# Substitutions in an antibody Fv modelled against a YdhG-like protein

An arginine on one loop of the target lay where the antibody's heavy and light chains met, and both reached for it. The target was a YdhG-like domain-containing protein from Alteromonadales, possibly a single domain of it. Nothing was assayed: all structures and effects on binding were model predictions.

Target sequence: MTIEEYLQDSSVIRKNRLEQIIHTIKTLYPTARESMRHKMPTFESSEGWVAVANQKHYISVYTCSAQHIDAFKLKHPTIKTGRGCINFKDKDEIPLKDLQIIIKSAMEFRHT

Starting Fv: VH: QVQLQQSGAELVKPGASVKISCKASGYDFTDYYMNWVKQRPGKGLEWIGQIDPYFDLINYNGKFKGKATLTADKSSSTAYMQFSSLTSEDSAVYFCAREPVNPGDPEVYWGQGTTLTVSS VL: DIQMTQTTSSLSASLGDRVSISCRASQDVVGNVNWYQQKPDGTVKLLIHYADNLASGVPSRFSGSGFGTDYSLTITNLEQEDIATYFCQQYYSDTYTFGAGTKLEIK

Structure prediction before any mutation:
């Protein structure tokens, strides 16, 4: 399965929102390795990774650690999160500028 | 069919080291976290840490940093946990547990457990 | 660390009963709670993922609920095979933690 095939299985609204996030990742890291690692669109550098997924009730951005998203949690307390992940419901606005900070952290700072 | 086969029981002396293995089959080993969990009677369950075998990234419980070392061998689909400077407090059953990186696949599978006895 | 508290250490019930096992987190874990069953032979399996999602192959008489700090596992129509210890676990922080477990016995 390719990233394009994965996105085709999503609703139009979900696909459009995932594509906004993917575009942001690729603009910041145009040489990132793209794959379907972990059965979701995954973007990796030599230092780290970020992934996006279409889930049953939301779309998600995944990182390897809670540390990448701690500042986002404080600024956006109504957006649901898990360990190192952000879960955007269909009604949530995606704060792309704040998301860039997370993408940079995940791609540039290996958690240890 | 997902299977996690752990190495056999260990009887070791205080101060020694031990390496416990967890061999995975029935899935792509590099697509999942591998967790390690300690179970002592009366102390419940303690998470030791996890390894992402694809990215070679390890998260330790701070309580076990310097005590436990997690590694993975992709070619044999085997995760390892090594303990050093063993004491009687390390006597426990140790489990490996496969965890999805993608929570859309919710399945967590546990190994059968490995009993470690540290005895003088 | 986030502490997970199961105040009931053991529970005795009859076949066909309904029981609920409580688990309280020391802070909001945003539904990032799993429930595990450990059989007397030591084997462990996942029952519930993300507070209320039934794992594959688990009977529908098992259910999970909760949000914030308060979570529960409910078993209806108890069967002999349900003799086990039940653990909650949070995976919200970088250090996972477990409840102490609730041992279920059937009379």
């Amino acid at each position: 399965m390719t990233i394009e095939e994965y996105l085709q299985d999503s609703s139009v609204i979900r696909k459009n929102r995932l594509e906004q996030i993917i575009h942001t990742i690729k603009t910041l890291y145009p040489t990132a390795r793209e794959s379907m690692r972990h059965k979701m669109p995954t973007f990796e550098s030599s230092e780290g990774w970020v992934a996006v997924a279409n889930q049953k009730h939301y779309i998600s951005v995944y990182t390897c650690s809670a540390q990448h998203i701690d500042a986002f949690k404080l600024k956006h307390p109504t957006i649901k999160t898990g360990r190192g992940c952000i879960n955007f419901k269909d009604k949530d606005e995606i704060p792309l500028k704040d998301l860039q900070i997370i993408i940079k952290s995940a791609m540039e700072f290996r958690h240890t | 069919q997902v299977q996690l086969q752990q190495s056999g029981a260990e009887l070791v002396k205080p101060g020694a080291s031990v390496k416990i293995s967890c061999k995975a089959s029935g899935y792509d080993f590099t697509d999942y976290y591998m967790n390690w969990v300690k179970q002592r009677p009366g102390k419940g369950l303690e998470w030791i840490g996890q390894i992402d075998p694809y990215f070679d990234l390890i998260n330790y419980n701070g309580k076990f940093k310097g005590k436990a070392t997690l590694t993975a061998d992709k070619s044999s689909s085997t995760a390892y946990m090594q303990f050093s400077s063993l004491t009687s407090e390390d006597s426990a059953v140790y489990f490996c547990a496969r965890e999805p990186v993608n929570p859309g696949d919710p399945e967590v599978y546990w190994g059968q457990g490995t009993t470690l006895t540290v005895s003088s | 660390d986030i502490q997970m508290t199961q105040t009931t250490s053991s529970l005795s019930a009859s076949l066909g009963d309904r029981v609920s096992i409580s688990c309280r987190a020391s802070q909001d874990v945003v539904g990032n709670v799993n429930w595990y069953q450990q059989k007397p032979d030591g084997t462990v399996k996942l029952l519930i993922h993300y507070a209320d999602n039934l794992a594959s192959g688990v009977p529908s008489r098992f259910s999970g609920s909760g949000f914030g700090t308060d979570y529960s596992l409910t078993i209806t129509n108890l069967e002999q095979e349900d003799i086990a210890t039940y653990f909650c676990q949070q995976y919200y922080s970088d250090t996972y933690t477990f409840g102490a477990g609730t041992k279920l016995e059937i009379k």

Numbering runs sequentially along each chain, and residues given without a chain belong to the target. The arginine, Arg83, was held by heavy-chain Gln50 and light-chain Asp94 and Tyr96. Heavy-chain CDR-H1 faced the basic loop from Arg37 to Lys39, CDR-H2 covered the strand residues Glu44 and Trp49, and CDR-H3 reached Met40, Gln55 and Tyr62. Each variant was built on the template, the best design at that point, beginning with the starting Fv.

## Light-chain Y92D

Versus the template, the Y92D variant was predicted to be the weaker binder. In CDR-L3, light-chain Tyr92 had hydrogen-bonded to Thr81 and rested against Gly82. Aspartate traded both for a salt bridge to Lys73, while contacts with Lys80, Cys64 and Arg110 disappeared elsewhere. The new charge pair apparently did not repay those losses.

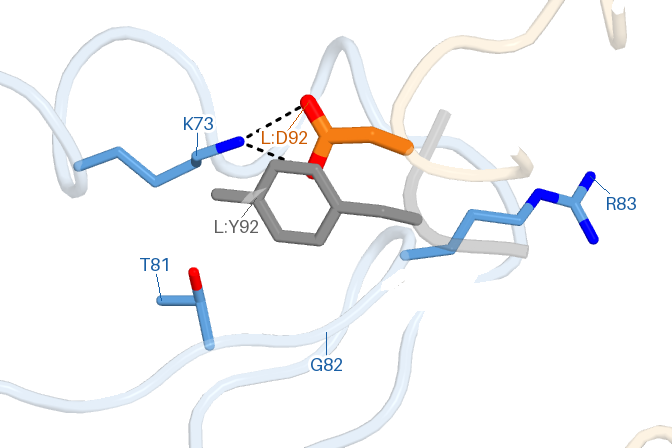
Light-chain Y92D near target Lys73, Thr81, Gly82 and Arg83, with the old side chain gray, the new one orange and the target blue. Each close-up shows one of several predicted models, with close polar atoms joined by dashes; the text counts only contacts that most of the models share.

## Heavy-chain F55G with light-chain Y50F + S93R

Under F55G + Y50F + S93R, predicted affinity fell sharply, and the Fv could not be placed reliably. In CDR-H2, heavy-chain Phe55 had lain against His38, Glu44 and Trp49, a surface glycine has no side chain to cover. Light-chain Tyr50 and Ser93 had only grazed the target. The missing ring was the likeliest cause, though it was not tested alone.

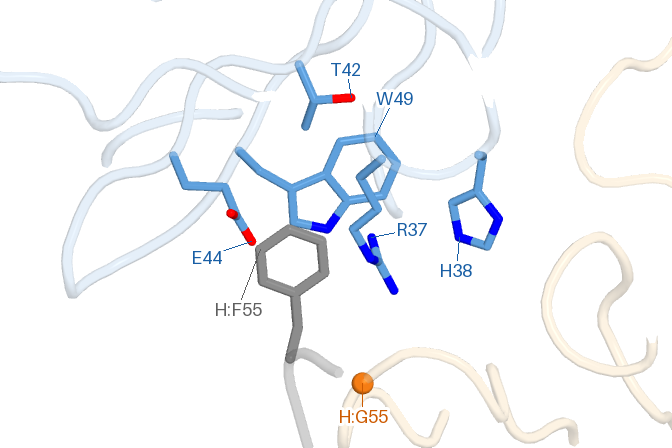
Heavy-chain F55G with target Arg37, His38, Thr42, Glu44 and Trp49.

## Heavy-chain Y54W with light-chain Y92T + D94T

According to the prediction, the Y54W + Y92T + D94T variant bound about as well as the template, which was kept. Heavy-chain Tyr54 had hydrogen-bonded to Arg33 and Glu44, whereas tryptophan merely brushed Arg37. Light-chain Thr94 gave up the aspartate's bonds to Ser65, Ala66 and Arg83. The Fv shifted, however: light-chain Thr92 made a backbone-to-backbone bond with Arg83, and heavy-chain Phe55 reached Glu47 and Gly48. These gains may have offset the losses.

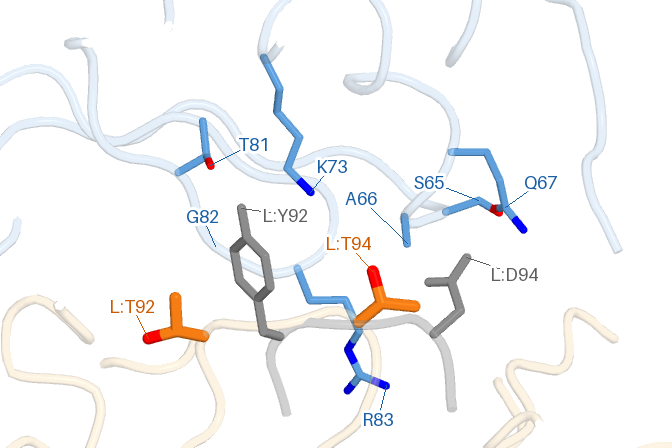
Light-chain D94T and Y92T with target Ser65, Ala66, Lys73, Thr81 and Arg83.

## Light-chain N32L + Y50R + D94I

As I read the model, N32L + Y50R + D94I was a loss for binding. Light-chain Asn32, in CDR-L1, had hydrogen-bonded to the Thr81 backbone, which a leucine side chain cannot do. Light-chain Ile94 leaned on Ala66 and Arg83 and bonded to the latter through its backbone, but without a salt bridge. Light-chain Arg50 only skimmed Gln55 and Lys56. The Fv shifted, and no single substitution could be blamed.

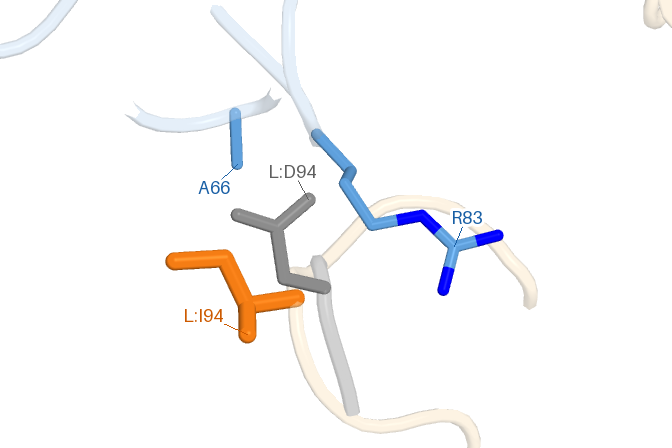
Light-chain D94I with target Ala66 and Arg83, the old binder laid onto the new pose.

## Heavy-chain Y33L

The Y33L variant bound worse in the prediction. Heavy-chain Tyr33, in CDR-H1, had only light contact with Trp49, Cys64 and Arg83, and leucine kept no lasting contact. The Fv shifted, breaking the hydrogen bonds from heavy-chain Thr30 to Arg37 and heavy-chain Tyr54 to Glu44. The ring may have helped seat the neighbouring loops.

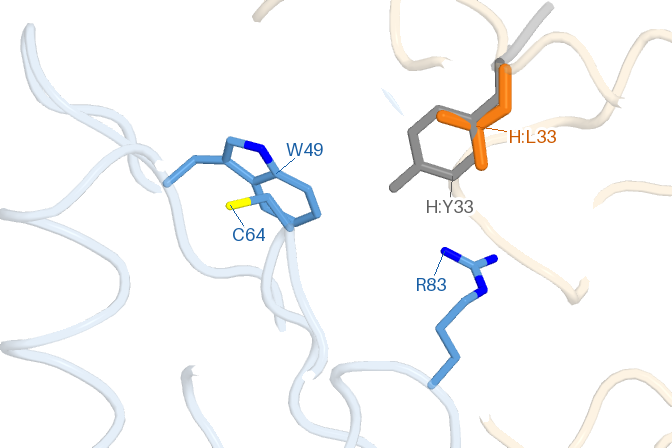
Heavy-chain Y33L with target Trp49, Cys64 and Arg83.

## Heavy-chain N102G

Where N102G was made, predicted affinity climbed, and this variant became the template. In CDR-H3, heavy-chain Asn102 had touched Met40 and hydrogen-bonded to Gln55 and the backbone of His38 and Lys39. Glycine only grazed Met40 and Tyr62, although heavy-chain Pro103 now settled against Gln55. The contacts explained little here; glycine may have eased the turn beside the rigid proline.

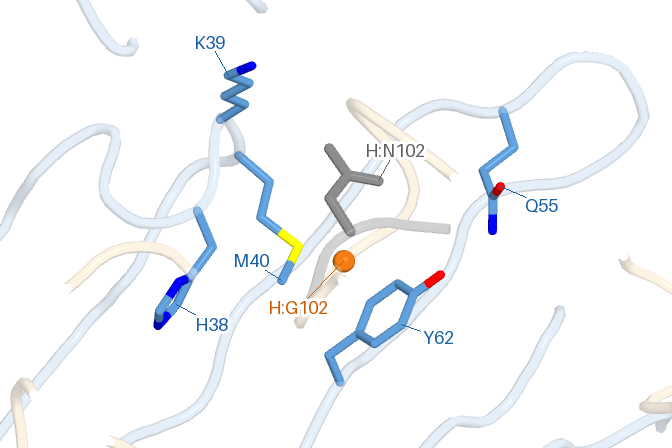
Heavy-chain N102G with target His38, Lys39, Met40, Gln55 and Tyr62.

## Heavy-chain P103G

Versus the new template, P103G was computed to be a much weaker binder. Heavy-chain Pro103 had nestled among Met40, Ala53, Gln55 and Tyr62. Glycine replaced that fit with backbone hydrogen bonds to Tyr58 and Tyr62. It also created a run of three glycines, from heavy-chain 102 to 104, which may have left the loop too flexible.

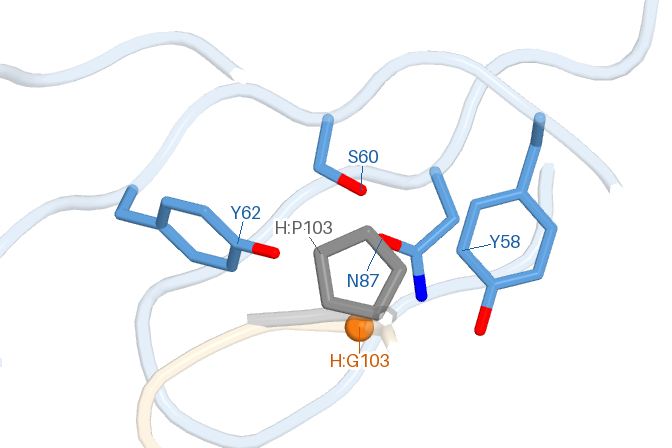
Heavy-chain P103G with target Tyr58, Ser60, Tyr62 and Asn87, the old binder laid onto the new pose.

## Light-chain V30Y

Under V30Y, modelled affinity went down. Light-chain Val30, in CDR-L1, had sat against Lys80, while the larger tyrosine only brushed Thr81. Heavy-chain Asn59 picked up His111, but on this template that apparently did not make up for the lost lysine contact.

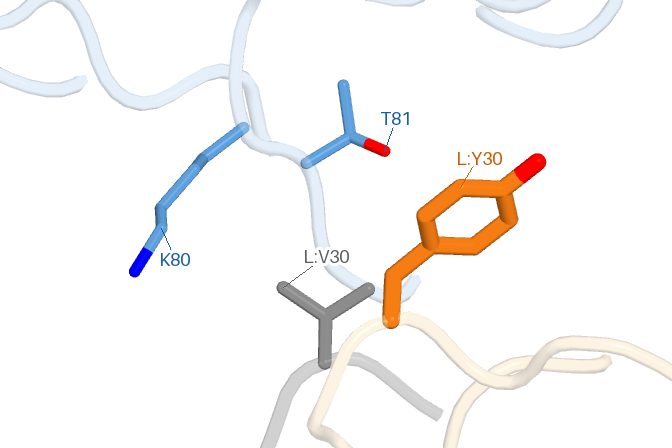
Light-chain V30Y with target Lys80 and Thr81.

## Heavy-chain Y54R with light-chain Y91F + D94N

According to the prediction, the Y54R + Y91F + D94N variant bound far worse, with no dependable placement. Heavy-chain Tyr54 had lain against Arg37 and Glu44, so arginine there risked repulsion from Arg37. Light-chain Asn94 lacked the charge that had paired with Arg83, and light-chain Tyr91 had scarcely met that residue. Since an earlier variant had absorbed the loss of this salt bridge, the added positive charge seemed the stronger suspect.

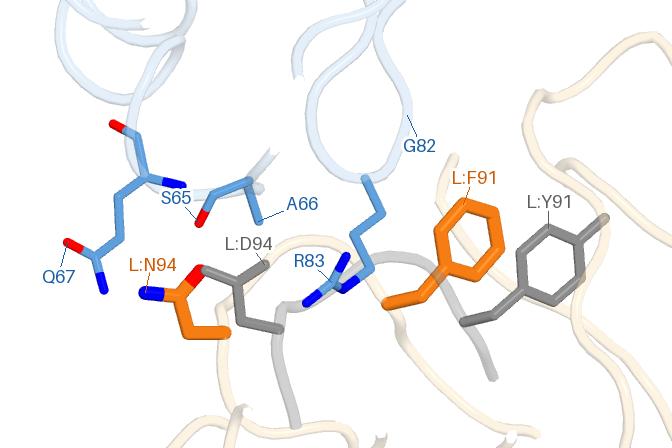
Light-chain D94N and Y91F with target Ser65, Ala66, Gln67, Gly82 and Arg83.

## Heavy-chain G102T

As I read the model, G102T was a large loss for binding. Heavy-chain Gly102 had only skimmed Met40 and Tyr62, yet with threonine no trustworthy complex emerged. Both glycine and asparagine had been accommodated here, and both adopt backbone angles that are difficult for β-branched threonine. Loop shape was therefore a plausible explanation.

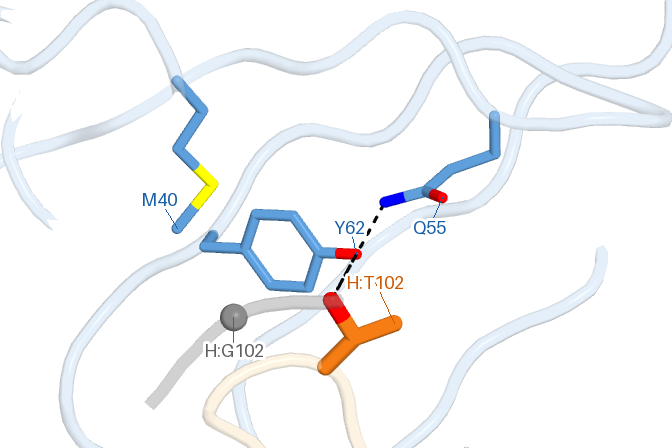
Heavy-chain G102T with target Met40, Gln55 and Tyr62.

## Heavy-chain D31Y + F55L + V101A

The D31Y + F55L + V101A variant was predicted to bind far worse, and its position was uncertain. Tyrosine removed the charge with which heavy-chain Asp31 had paired with Arg37. Heavy-chain Phe55 and Val101 had both rested on Trp49, and each was made smaller. Charge pairing and hydrophobic cover were probably weakened together.

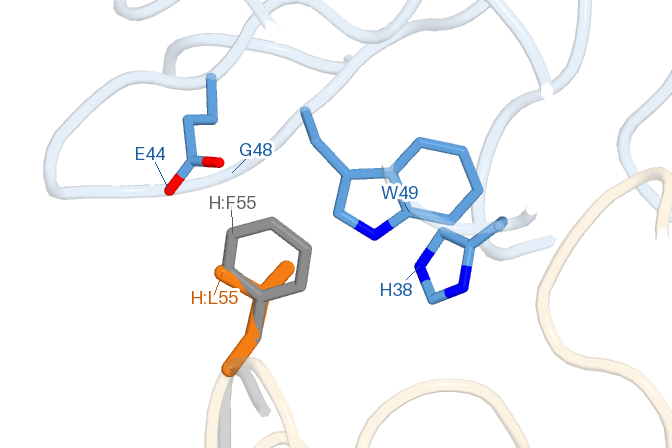
Heavy-chain F55L with target His38, Glu44, Gly48 and Trp49, the variant laid onto the earlier design's pose.

## Heavy-chain Y54E + F55L + L57V

Where Y54E + F55L + L57V was made, predicted affinity dropped steeply. These CDR-H2 positions had covered Arg37, Glu44, Trp49 and Arg110. The Fv now docked differently: heavy-chain Glu54 grazed Lys39, heavy-chain Leu55 lay against Met1, and heavy-chain Val57 had no stable partner. Losing both rings and bringing an acid toward Glu44 may have made the original arrangement untenable.

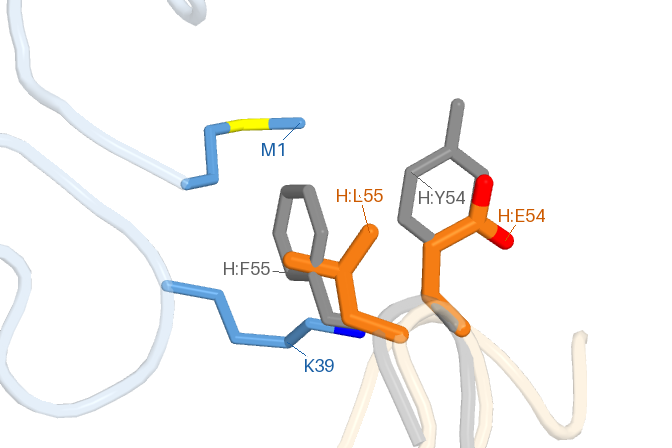
Heavy-chain F55L and Y54E with target Met1 and Lys39, the old binder laid onto the new pose.

## Heavy-chain Y33D + V101L with light-chain V30R

Versus the template, Y33D + V101L + V30R was modelled as a far weaker binder, with no convincing docking. Heavy-chain Asp33 put a charge where a ring had bordered Trp49. Leucine enlarged heavy-chain Val101, which had fitted against His38 and Trp49, and light-chain Arg30 placed a positive charge where valine had touched Lys80. Any of these could have contributed.

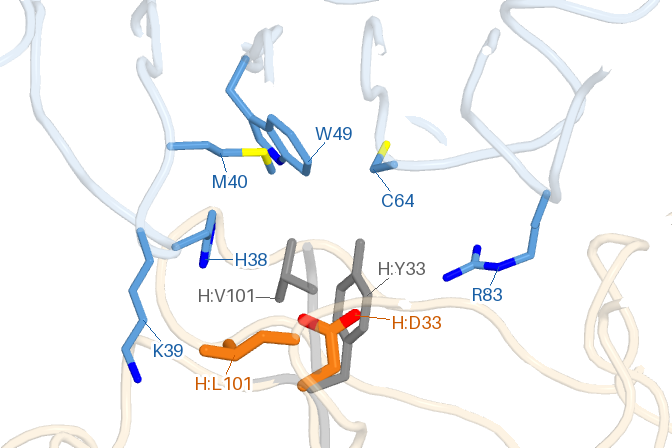
Heavy-chain V101L and Y33D with target His38, Met40, Trp49, Cys64 and Arg83, the variant laid onto the earlier design's pose.

## Heavy-chain D31L with light-chain Y92D + D94E

Under D31L + Y92D + D94E, computed affinity fell a long way, and the model found no credible complex. Heavy-chain Leu31 could not keep the salt bridge to Arg37, and light-chain Y92D had already been unfavourable alone. Light-chain Glu94 kept its charge, but the longer side chain may have fitted poorly among Ser65, Ala66 and Arg83.

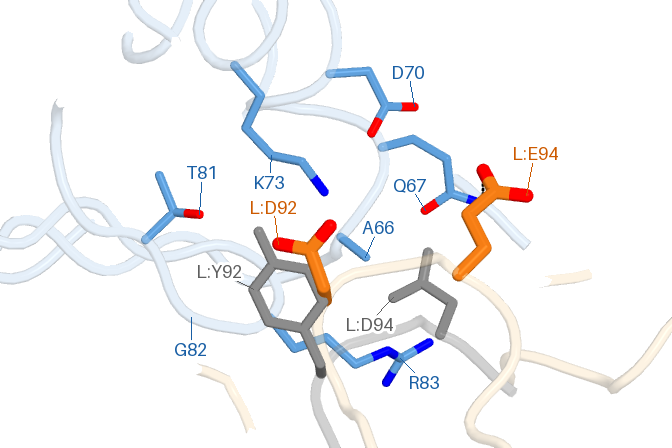
Light-chain D94E and Y92D with target Ala66, Asp70, Lys73, Thr81 and Arg83.

## Heavy-chain P103I

According to the prediction, the P103I variant bound much worse than the template. Isoleucine still touched Gln55 and made a backbone bond to Tyr62, but lost the proline's contacts with Met40 and Ala53. The light chain also lost contacts with Lys80 and Thr81. Hydrophobicity alone seemed insufficient; beside heavy-chain Gly102, proline's compact, constrained ring probably mattered.

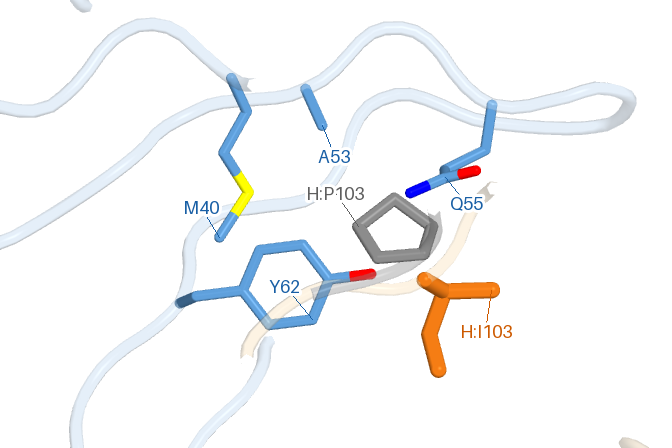
Heavy-chain P103I with target Met40, Ala53, Gln55 and Tyr62.

## Heavy-chain Y33D + Y54E + V101I

As I read the model, Y33D + Y54E + V101I was a heavy loss for binding, leaving the Fv without a reliable position. Acids replaced heavy-chain Tyr33, near Trp49, and heavy-chain Tyr54, which had bonded to Glu44. Isoleucine added bulk where heavy-chain Val101 had met His38 and Trp49. Despite the site's many basic residues, negative charge seemed ill suited to this patch, though the substitutions were not separated.

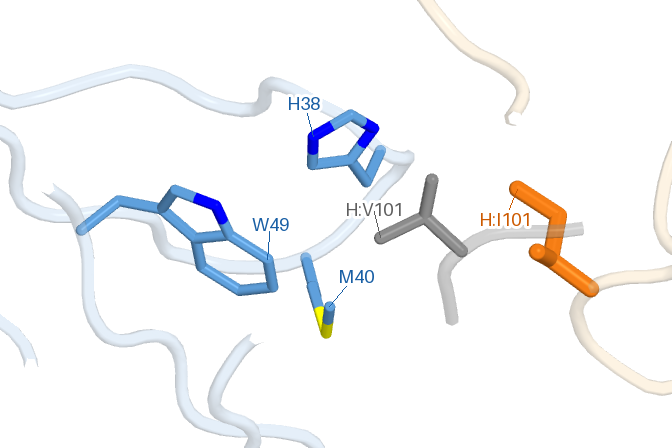
Heavy-chain V101I with target His38, Met40 and Trp49, the variant laid onto the earlier design's pose.

## Heavy-chain G102N + P103G with light-chain V30Y

The G102N + P103G + V30Y variant was predicted to bind better and became the template. Restored heavy-chain Asn102 again touched Met40 and hydrogen-bonded to Gln55 and the Lys39 backbone. Heavy-chain Gly103 exchanged the proline's close fit for a backbone bond to Tyr62, and light-chain Tyr30 left Lys80 to brush Thr81. In CDR-H1, heavy-chain Asp28 gained a salt bridge to Arg37, and heavy-chain Asp31 added contacts with His38.

P103G and V30Y had each been unfavourable alone on the previous template, so context mattered. Asparagine may have anchored the loop while the adjacent glycine let it turn, but no substitution could take sole credit.

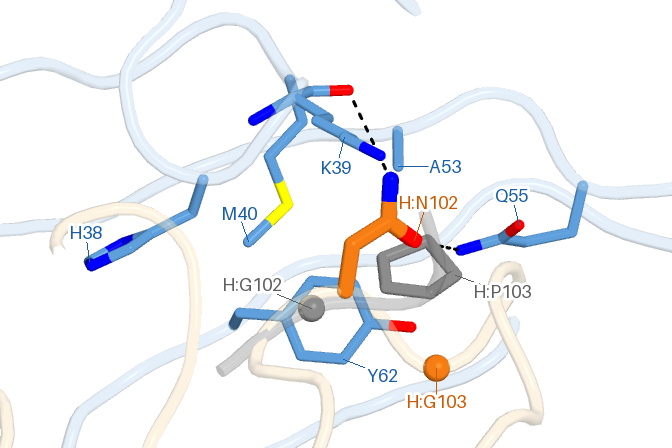
Heavy-chain G102N and P103G with target His38, Lys39, Met40, Ala53, Gln55 and Tyr62.

## Heavy-chain D28A

Where D28A was made, predicted affinity slipped, and the template was kept. Alanine removed the newly formed salt bridge from heavy-chain Asp28 to Arg37 and made no persistent contact itself. Heavy-chain Leu57 gained a contact with His111, apparently too little to compensate. This single substitution supported a real role for the charge pair within the model.

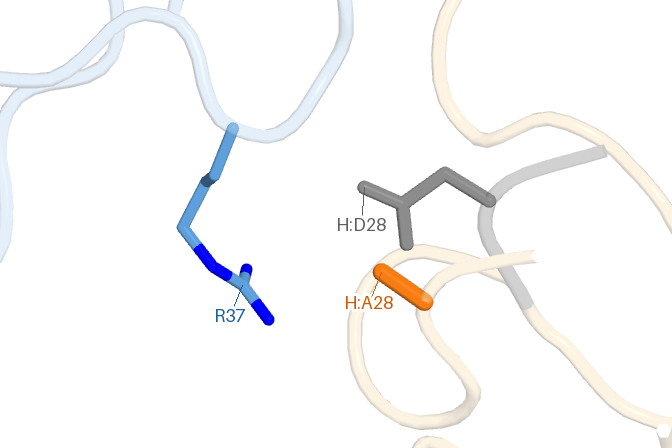
Heavy-chain D28A with target Arg37.

## The resulting design and what the predictions favoured

The best design was the G102N + P103G + V30Y variant. With heavy-chain Asn102 restored, it differed from the start only by heavy-chain P103G and light-chain V30Y. It was predicted to bind far better than the starting Fv, with a confidently modelled interface.

Final Fv: VH: QVQLQQSGAELVKPGASVKISCKASGYDFTDYYMNWVKQRPGKGLEWIGQIDPYFDLINYNGKFKGKATLTADKSSSTAYMQFSSLTSEDSAVYFCAREPVNGGDPEVYWGQGTTLTVSS VL: DIQMTQTTSSLSASLGDRVSISCRASQDVYGNVNWYQQKPDGTVKLLIHYADNLASGVPSRFSGSGFGTDYSLTITNLEQEDIATYFCQQYYSDTYTFGAGTKLEIK

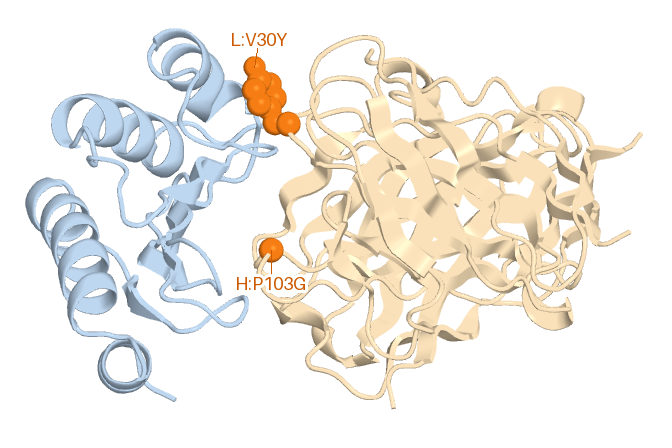
The final complex, target pale blue and binder pale orange, with side chains that differ from the start as orange spheres.

The predictions favoured acids facing the target's basic loop: heavy-chain Asp28 and Asp31 at Arg37, and heavy-chain Asp105 at Lys39. Around His38, Glu44 and Trp49 they favoured rings and a compact hydrophobe, supplied by heavy-chain Tyr33, Tyr54, Phe55 and Val101. Of those four, only Tyr33 was tested alone.

Near Met40, Gln55 and Tyr62, heavy-chain positions 102 and 103 were best treated as a pair. Gly-Pro did well, and Asn-Gly did better in the company of light-chain Tyr30, whose own contribution remained unresolved. On the other side, Arg83 was held by polar partners, heavy-chain Gln50 and light-chain Asp94 and Tyr96, while light-chain Asn32 and Tyr92 hydrogen-bonded to Thr81. This side tolerated threonines at light-chain 92 and 94 in one combination.

The predictions argued against Gly-Gly, Thr-Pro or Gly-Ile at heavy-chain 102 and 103, and against aspartate at light-chain 92. Less directly, they disfavoured removing the acids that faced Arg37, shrinking heavy-chain Phe55, or placing charges at heavy-chain 33 and 54.